Editing a minibinder against a Bradyrhizobium histidine kinase

A tyrosine sits on one of the target's helices, ringed by leucine, alanine and phenylalanine side chains from an 87-residue minibinder. The target is a Bradyrhizobium histidine kinase, possibly just one domain of it. All structures and binding changes here come from computation, and none has been measured.

Target: MSSLLQELPPSVRPASSAAEVTVPLIAGPQRDLLCTLSYIYLACGQPDRALALLRLVERDVENDIGFLRVLAYALIAAEDGLEAIRVIERLQELDGSANARAPLLLMRSHALRLTGHLGEARECFRAFTAARRQAEGDAS

Starting binder: MSFSDLFDLGDPEAAKRFLRGGRSLRLYEKLRKLDDDDDNEVLELIIDLIESLAEKEEDGKVKKIALEIARDLRRDIKNYFRRKRRR

Predicted complex (target, then binder):
Amino acid sequence: MSSLLQELPPSVRPASSAAEVTVPLIAGPQRDLLCTLSYIYLACGQPDRALALLRLVERDVENDIGFLRVLAYALIAAEDGLEAIRVIERLQELDGSANARAPLLLMRSHALRLTGHLGEARECFRAFTAARRQAEGDAS
Amino acid sequence: MSFSDLFDLGDPEAAKRFLRGGRSLRLYEKLRKLDDDDDNEVLELIIDLIESLAEKEEDGKVKKIALEIARDLRRDIKNYFRRKRRR
């Protein structure tokens, strides 16, 4: 399943996405506003609305770690485990910080549970607890 | 265990982890609070942005939900500030 995500469909970007056509329509502050509003909708238990807002800017944020975190959360909350896994795997490629490792493993374990891959979800959760324990040891 | 058991989105520390960058966190704090008349400008900007992006959106379902959000936000802001001003 996850090994097939190396070739994402091109539907998330324009077919004529040459450099001269890719001037962002969405400024960074505008993306921050939508991401913030999406986070509020998630906190209020309205993931379908959060996801719709994130879809509006999704084409312009392919490398924005903060946006992708909210997107992954929204997908999990909307029970779309397959897309959530793809977004989390992209986050793992983009965000190599030690602080991101345990949270991403936790999110991935939940997304795997949504897809019915319970064995993989348990293995992923075990990896999460090990990563958290290791981080606590390093902090001491 | 449910996903909500893993994260408390209302917790300020969770917000800091999800909204990296001071600007996003500051906007989150403002949107939670809505006590200042200047906060209306931020909300109006969000609504105008949503409508502008929805107009260009090719996915009809996303477009419909986005326009509903904008419409509901305009109504809720009017009602919220009307009630807030009285007390």
């Amino acid at each position: 399943m996850s090994s097939l995500l190396q070739e994402l469909p091109p539907s998330v970007r324009p077919a004529s996405s040459a450099a001269e056509v890719t001037v962002p329509l969405i400024a960074g502050p505008q993306r921050d506003l939508l991401c913030t509003l999406s986070y509020i909708y998630l906190a209020c238990g309205q993931p379908d609305r959060a996801l719709a807002l994130l879809r509006l800017v999704e084409r312009d944020v392919e490398n924005d770690i903060g946006f992708l975190r909210v997107l992954a959360y929204a997908l999990i909350a909307a029970e779309d485990g397959l897309e959530a896994i793809r977004v989390i795997e992209r986050l793992q490629e983009l965000d190599g910080s030690a602080n991101a490792r345990a949270p991403l493993l936790l999110m991935r374990s939940h997304a795997l549970r949504l897809t019915g891959h319970l064995g993989e979800a348990r293995e992923c959760f075990r990896a999460f607890t090990a990563a958290r324990r290791q981080a606590e040891g390093d902090a001491s | 265990m449910s996903f909500s058991d893993l994260f408390d989105l209302g917790d300020p520390e969770a917000a800091k982890r999800f909204l990296r960058g001071g600007r996003s966190l500051r906007l989150y704090e403002k949107l939670r609070k809505l006590d200042d008349d200047d906060d209306n400008e931020v909300l109006e900007l969000i609504i105008d942005l949503i409508e502008s992006l929805a107009e260009k959106e090719e996915d009809g379902k996303v477009k419909k939900i986005a326009l509903e959000i904008a419409r509901d936000l305009r109504r809720d802001i009017k009602n919220y500030f009307r009630r807030k001003r009285r007390r």

That tyrosine is the target's Tyr39. The binder's opening loop and helix 1 lie around it and the target's Tyr73, while helices 2 to 4 cover the target's Leu33, Leu53 and Leu56. Every edit is to the binder, and each mutant is compared with the baseline, the best design so far.

A14L, A15Q, R20D and K56W — predicted call: far worse. In helix 1, Leu14 reaches the target's Ala102, Pro103 and Phe128, but Gln15 gives up alanine's contact with target Tyr39. Asp20 removes a positive charge near target Arg69, and Trp56 only grazes target Val12. The binder shifts and its Phe18 also leaves Tyr39. Uncovering that ring may matter, though no edit is isolated.

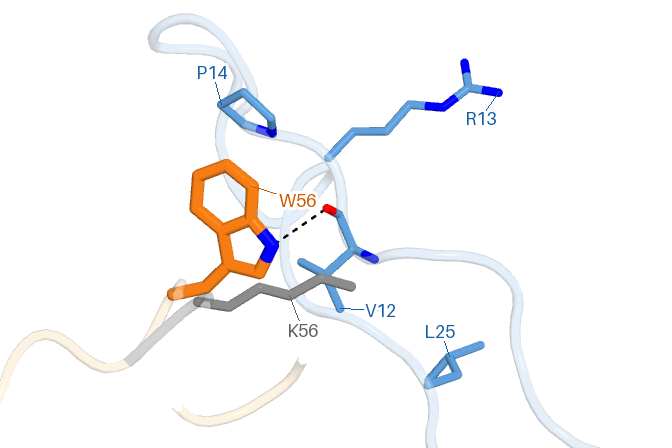
K56W near target Val12, Arg13, Pro14 and Leu25, with the old side chain gray, the new one orange and target residues blue. Each close-up shows one of several predicted models, with close polar atoms joined by dashes; the discussion ignores those that don't recur across predictions.

For L27F, computed binding is on a par with the baseline. In helix 2, leucine rests against the target's Leu33 and Thr36. The bulkier ring keeps only Thr36 as the binder shifts, with no evident benefit.

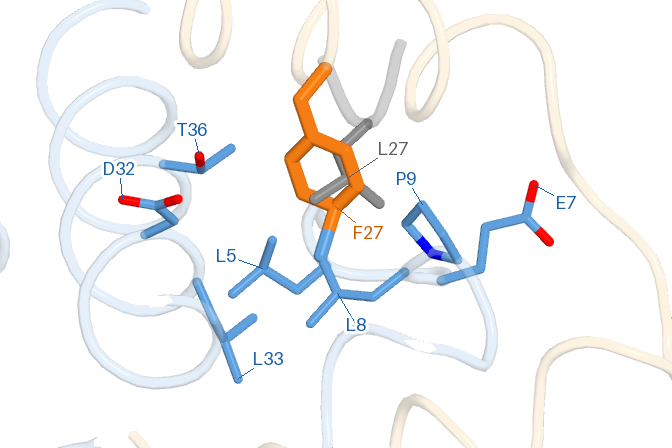
L27F beside target Asp32, Leu33 and Thr36.

If the binder takes on L45E, its engagement with the target is predicted to improve. Neither side chain at this helix 3 position touches the target steadily, so contacts do not explain the gain. Glutamate may simply suit an exposed spot better than leucine. This mutant becomes the baseline.

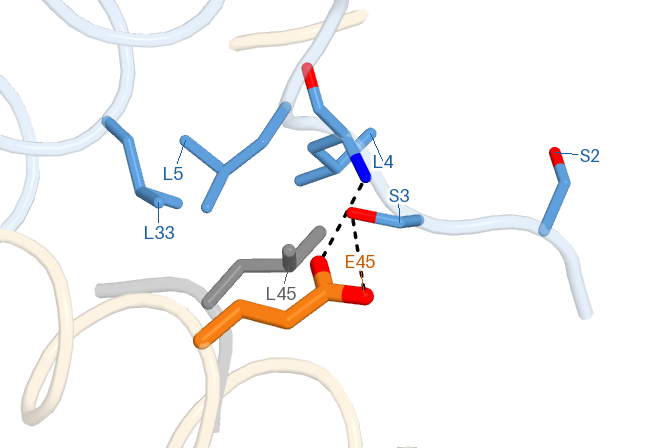
L45E near target Leu4, Leu5 and Leu33.

The predicted effect of E45H, I46Q, A66K and L73D is much weaker binding. The mutant cannot be placed reliably on the target. In the baseline, binder Ile46 meets target Leu33, Ala66 meets target Leu56, and Leu73 brushes target Leu37 and Tyr41. Polar or charged groups plausibly suit these greasy surfaces poorly, but the blame cannot be divided.

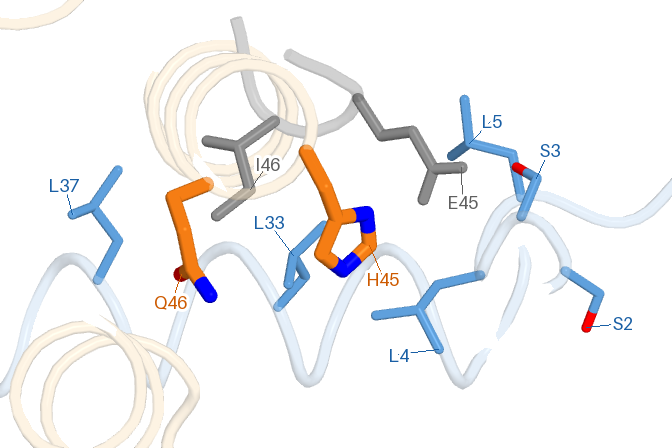
I46Q and E45H, laid onto the earlier pose, near target Leu33 and Leu37.

F18M — predicted call: no real difference. The helix 1 phenylalanine lies against the target's Tyr39, Arg69, Val70 and Tyr73, whereas methionine only skims Arg69 and Tyr73 in a shifted pose. The contacts do not explain why this costs so little.

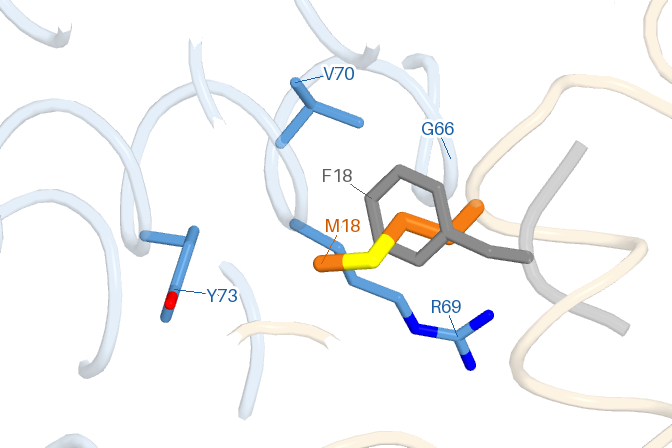
F18M by target Arg69, Val70 and Tyr73, with the old binder laid onto the new pose.

With F3W, L6F, E45Q and I65F, computed binding falls far below the baseline. Trp3 keeps the same partners, target Tyr73, Ile76 and His110. Phe6 holds target Leu106 and trades His110 for Pro103. Gln45 drops a charge and stays clear of the target, and Phe65 in helix 4 keeps target Ala52 but loses Arg49. These modest changes leave so large a loss unexplained.

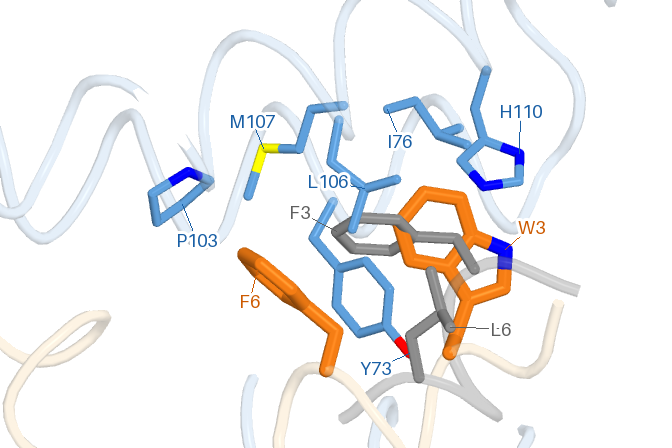
F3W and L6F among target Tyr73, Ile76, Pro103, Leu106 and His110.

If the binder takes on R23N, V42R, E68D and D72N, its engagement is expected to be badly impaired. Neutral asparagines remove the salt bridges from binder Arg23 to target Asp32 and from binder Asp72 to target Arg49. Positions 42 and 68 remain marginal, while the binder shifts and its opening loop changes partners. The lost charge pairs may contribute, but neither is tested alone here.

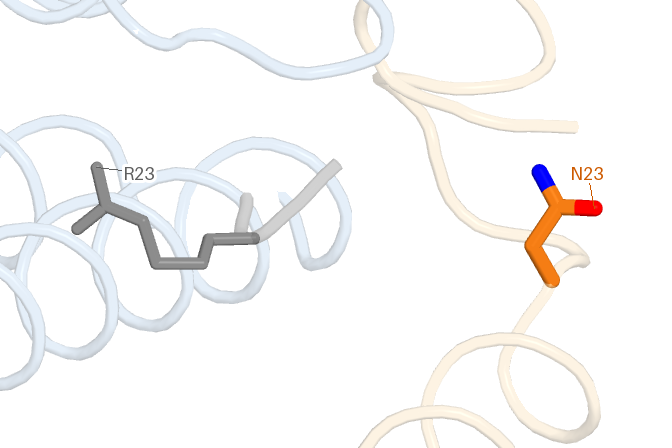
R23N, with the old binder laid onto the new pose and no target residue close enough to draw.

The likely effect of L31R is that binding gets neither stronger nor weaker. The helix 2 leucine touches target Ile40, while arginine finds no lasting partner. As the binder shifts, its Phe18 gains target Pro103 and its Leu19 gains Tyr73, perhaps offsetting losses in the opening loop.

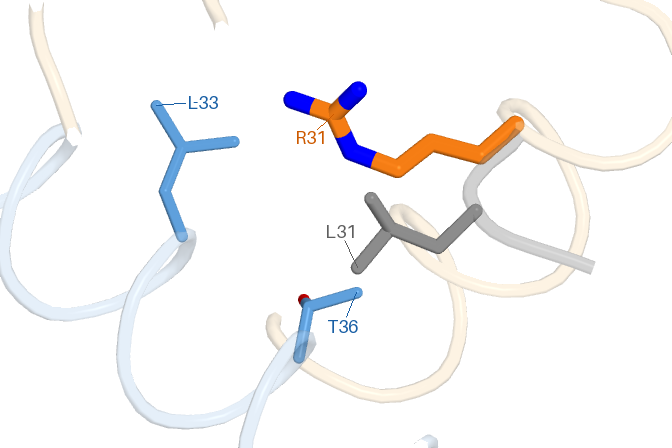
L31R near target Leu33 and Thr36, with the old binder laid onto the new pose.

F18Q, L27N, L31V and L49N — predicted call: far worse. No dependable binding arrangement emerges. Amides replace the ring by target Tyr39 and Tyr73, the leucine on target Leu33 and Thr36, and the leucine on target Gln30 and Leu34. Valine shortens the side chain facing target Ile40. Stripping so much hydrophobic surface at once is a plausible cause.

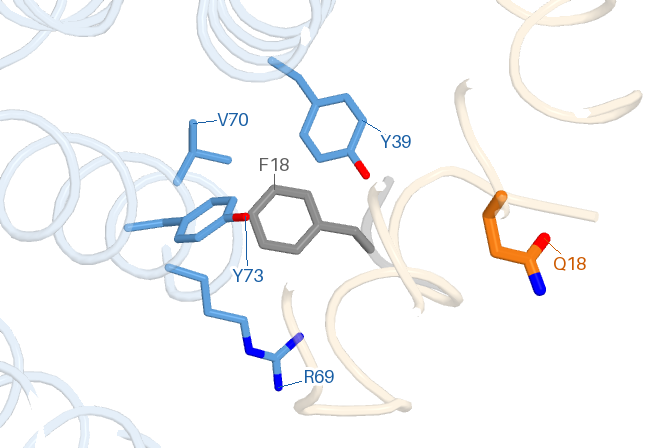
F18Q, laid onto the earlier pose, among target Tyr39, Arg69, Val70 and Tyr73.

For I69Y, the computed result is a large loss against the baseline. This helix 4 isoleucine nestles among the target's Tyr41, Arg49 and Leu53, and with tyrosine the binder's placement becomes uncertain. The space probably cannot take a long, rigid ring with a polar tip.

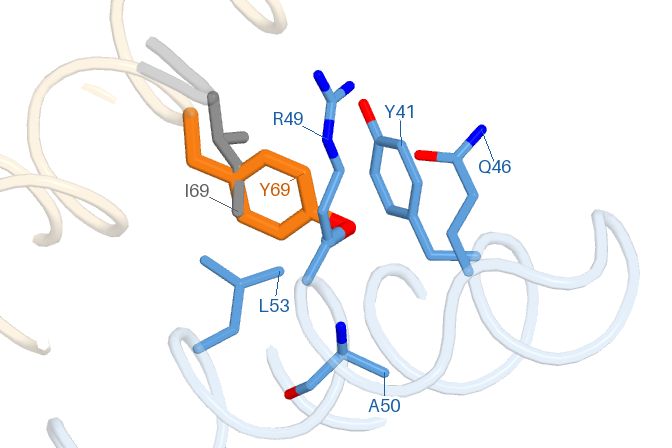
I69Y among target Tyr41, Arg49 and Leu53.

If the binder takes on L9M, its engagement will likely be preserved. The loop leucine contacts target Tyr39, Leu42, Ala43 and Tyr73, while methionine holds none steadily. The binder shifts and its Tyr28 picks up target Thr36, which hardly accounts for the even result.

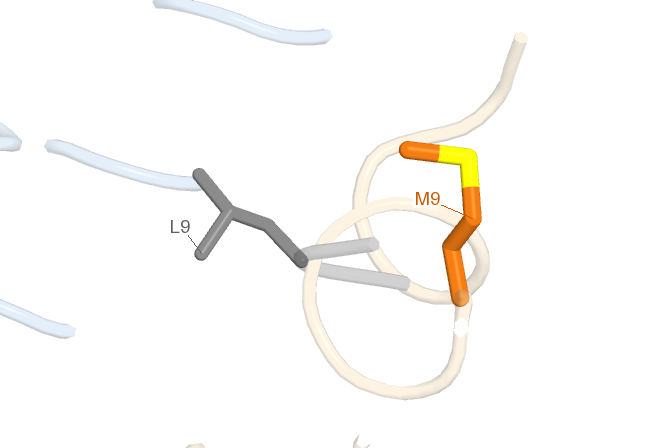
L9M, with the old binder laid onto the new pose and no target residue close enough to draw.

The predicted effect of F3L is little change in binding. Leucine keeps the target's Tyr73, Ile76 and His110 and adds Leu106 and Met107, although binder Leu9 loses target Leu42. This loop position seems not to need a ring.

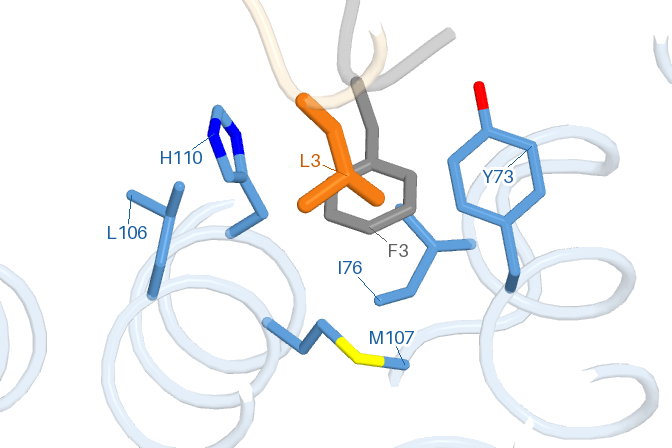
F3L among target Tyr73, Ile76, Leu106, Met107 and His110.

F3S, R17W, F18Y and L27Y — predicted call: better. Arg17 in helix 1 has no steady partner, but tryptophan lies against target Arg69, Pro103 and Leu104 and forms a backbone hydrogen bond with Arg69. Tyr18 keeps phenylalanine's partners, and Tyr27 adds target Asp32 to Leu33 and Thr36. Ser3 leaves the target's Tyr73 patch for Phe128. The added aromatic surface may help, though no edit can claim the gain alone. All four enter the baseline.

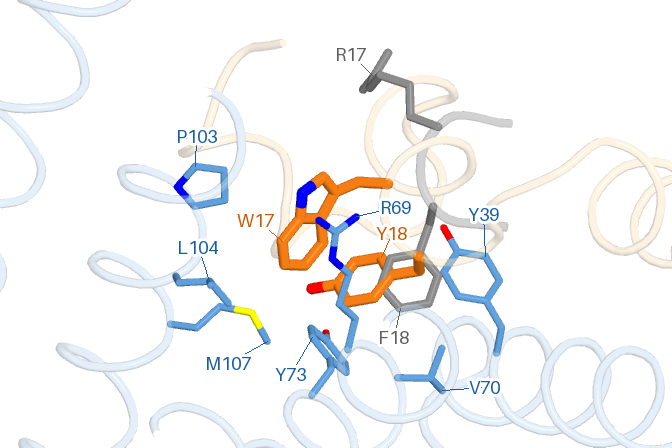
F18Y and R17W among target Tyr39, Arg69, Val70, Tyr73, Pro103 and Leu104.

For Y18L, computed binding falls below the baseline. Leucine keeps target Arg69 and Tyr73 and gains a backbone hydrogen bond with Tyr39, but no longer nests against Tyr39 or Val70. The binder shifts and its opening loop rearranges. A ring may fill this hollow better, although methionine's earlier parity with phenylalanine argues against a strict requirement.

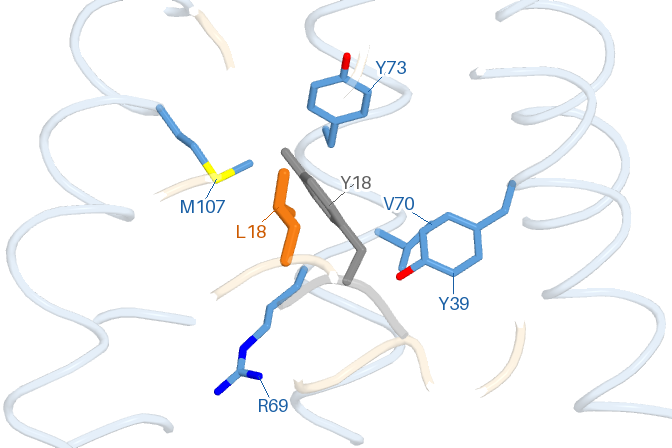
Y18L among target Tyr39, Arg69, Val70 and Tyr73.

If the binder takes on I50P, its engagement is expected to hold. Proline keeps target Leu53 but loses Leu34, as does binder Ile46. Proline usually strains a helix, so this tolerance in helix 3 is surprising, and the contacts do not explain it.

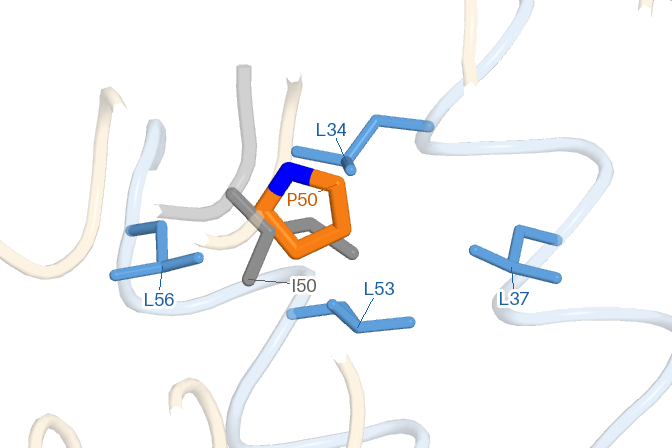
I50P near target Leu34, Leu37, Leu53 and Leu56.

The likely effect of D72R is that binding stays about the same. A salt bridge from helix 4 to target Arg49 gives way to neighbouring positive charges. The bridge therefore seems to contribute little, perhaps because water screens it.

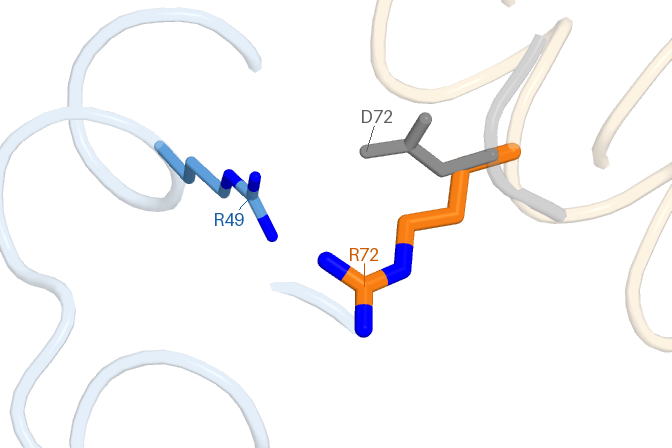
D72R beside target Arg49.

L9A, E45D, E68S and D72S — predicted call: worse. Ala9 abandons the target's Tyr39 patch, hydrogen bond included, for His110 as the binder shifts. Glu45 touches target Leu33 in this baseline, but the shorter aspartate only grazes Gln30. Ser68 hydrogen-bonds to target Arg49, while Ser72 gives up the salt bridge. Positions 9 and 72 each tolerate another edit alone, so no single cause stands out.

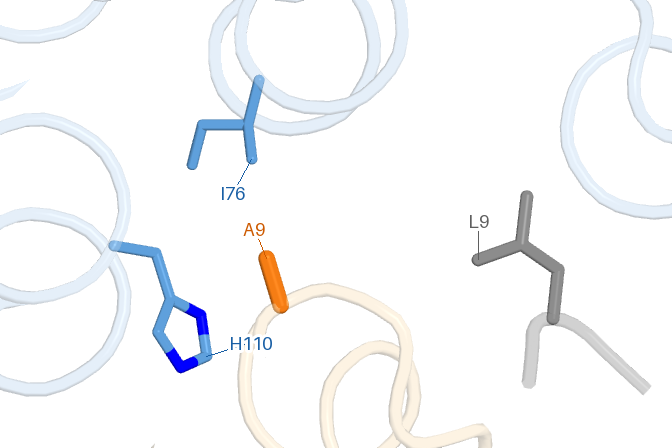
L9A near target Ile76 and His110, with the old binder laid onto the new pose.

For I46A, the computed result is a gain over the baseline. The helix 3 isoleucine touches target Leu33, Leu34 and Leu37, and alanine keeps only Leu33. Binder Ser3 also loses target Phe128, and Trp17 loses Leu104. Thinner contact does not explain the gain, though alanine favors helices and may relieve crowding. The edit is kept.

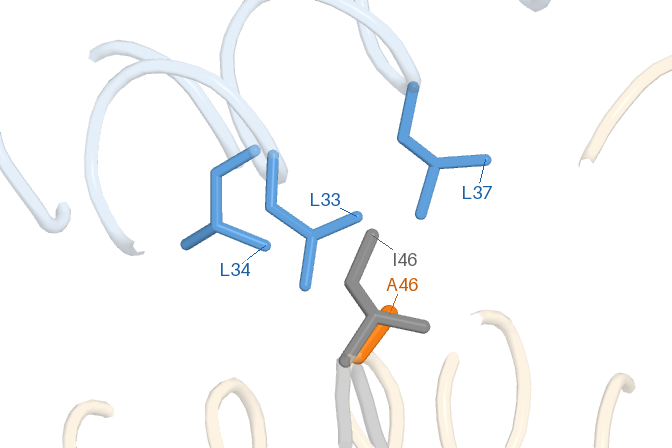
I46A beside target Leu33, Leu34 and Leu37.

This mutant is the best overall. It carries F3S, R17W, F18Y, L27Y, L45E and I46A, has a confidently modelled interface, and is predicted to bind far better than the start.

Final binder: MSSSDLFDLGDPEAAKWYLRGGRSLRYYEKLRKLDDDDDNEVLEEAIDLIESLAEKEEDGKVKKIALEIARDLRRDIKNYFRRKRRR

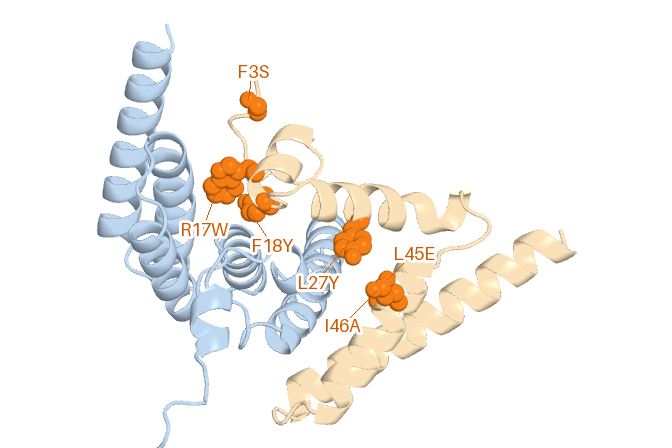
The final complex, with the target pale blue, the binder pale orange and side chains that differ from the start as orange spheres.

The predictions favor broad hydrophobic cover of the target's Tyr39, Tyr73 and nearby Arg69, Pro103 and Met107. Binder Phe7, Leu9, Ala15, Trp17 and Tyr18 supply it, with tyrosine preferred to leucine at 18. Along the target's Leu33 and Thr36, the favored design has tyrosine at 27, glutamate at 45 and a small alanine at 46, though only the last two edits show gains alone.

Toward the target's Tyr41, Leu53 and Leu56, the predictions favor keeping compact aliphatic side chains, most clearly Ile69, with Val62, Ile65 and Ala66 alongside. Binder Arg23 and Asp72 pair with target Asp32 and Arg49, but the latter bridge appears dispensable. The changes to avoid, by these predictions, are tyrosine at 69 and turning several hydrophobic interface residues polar together.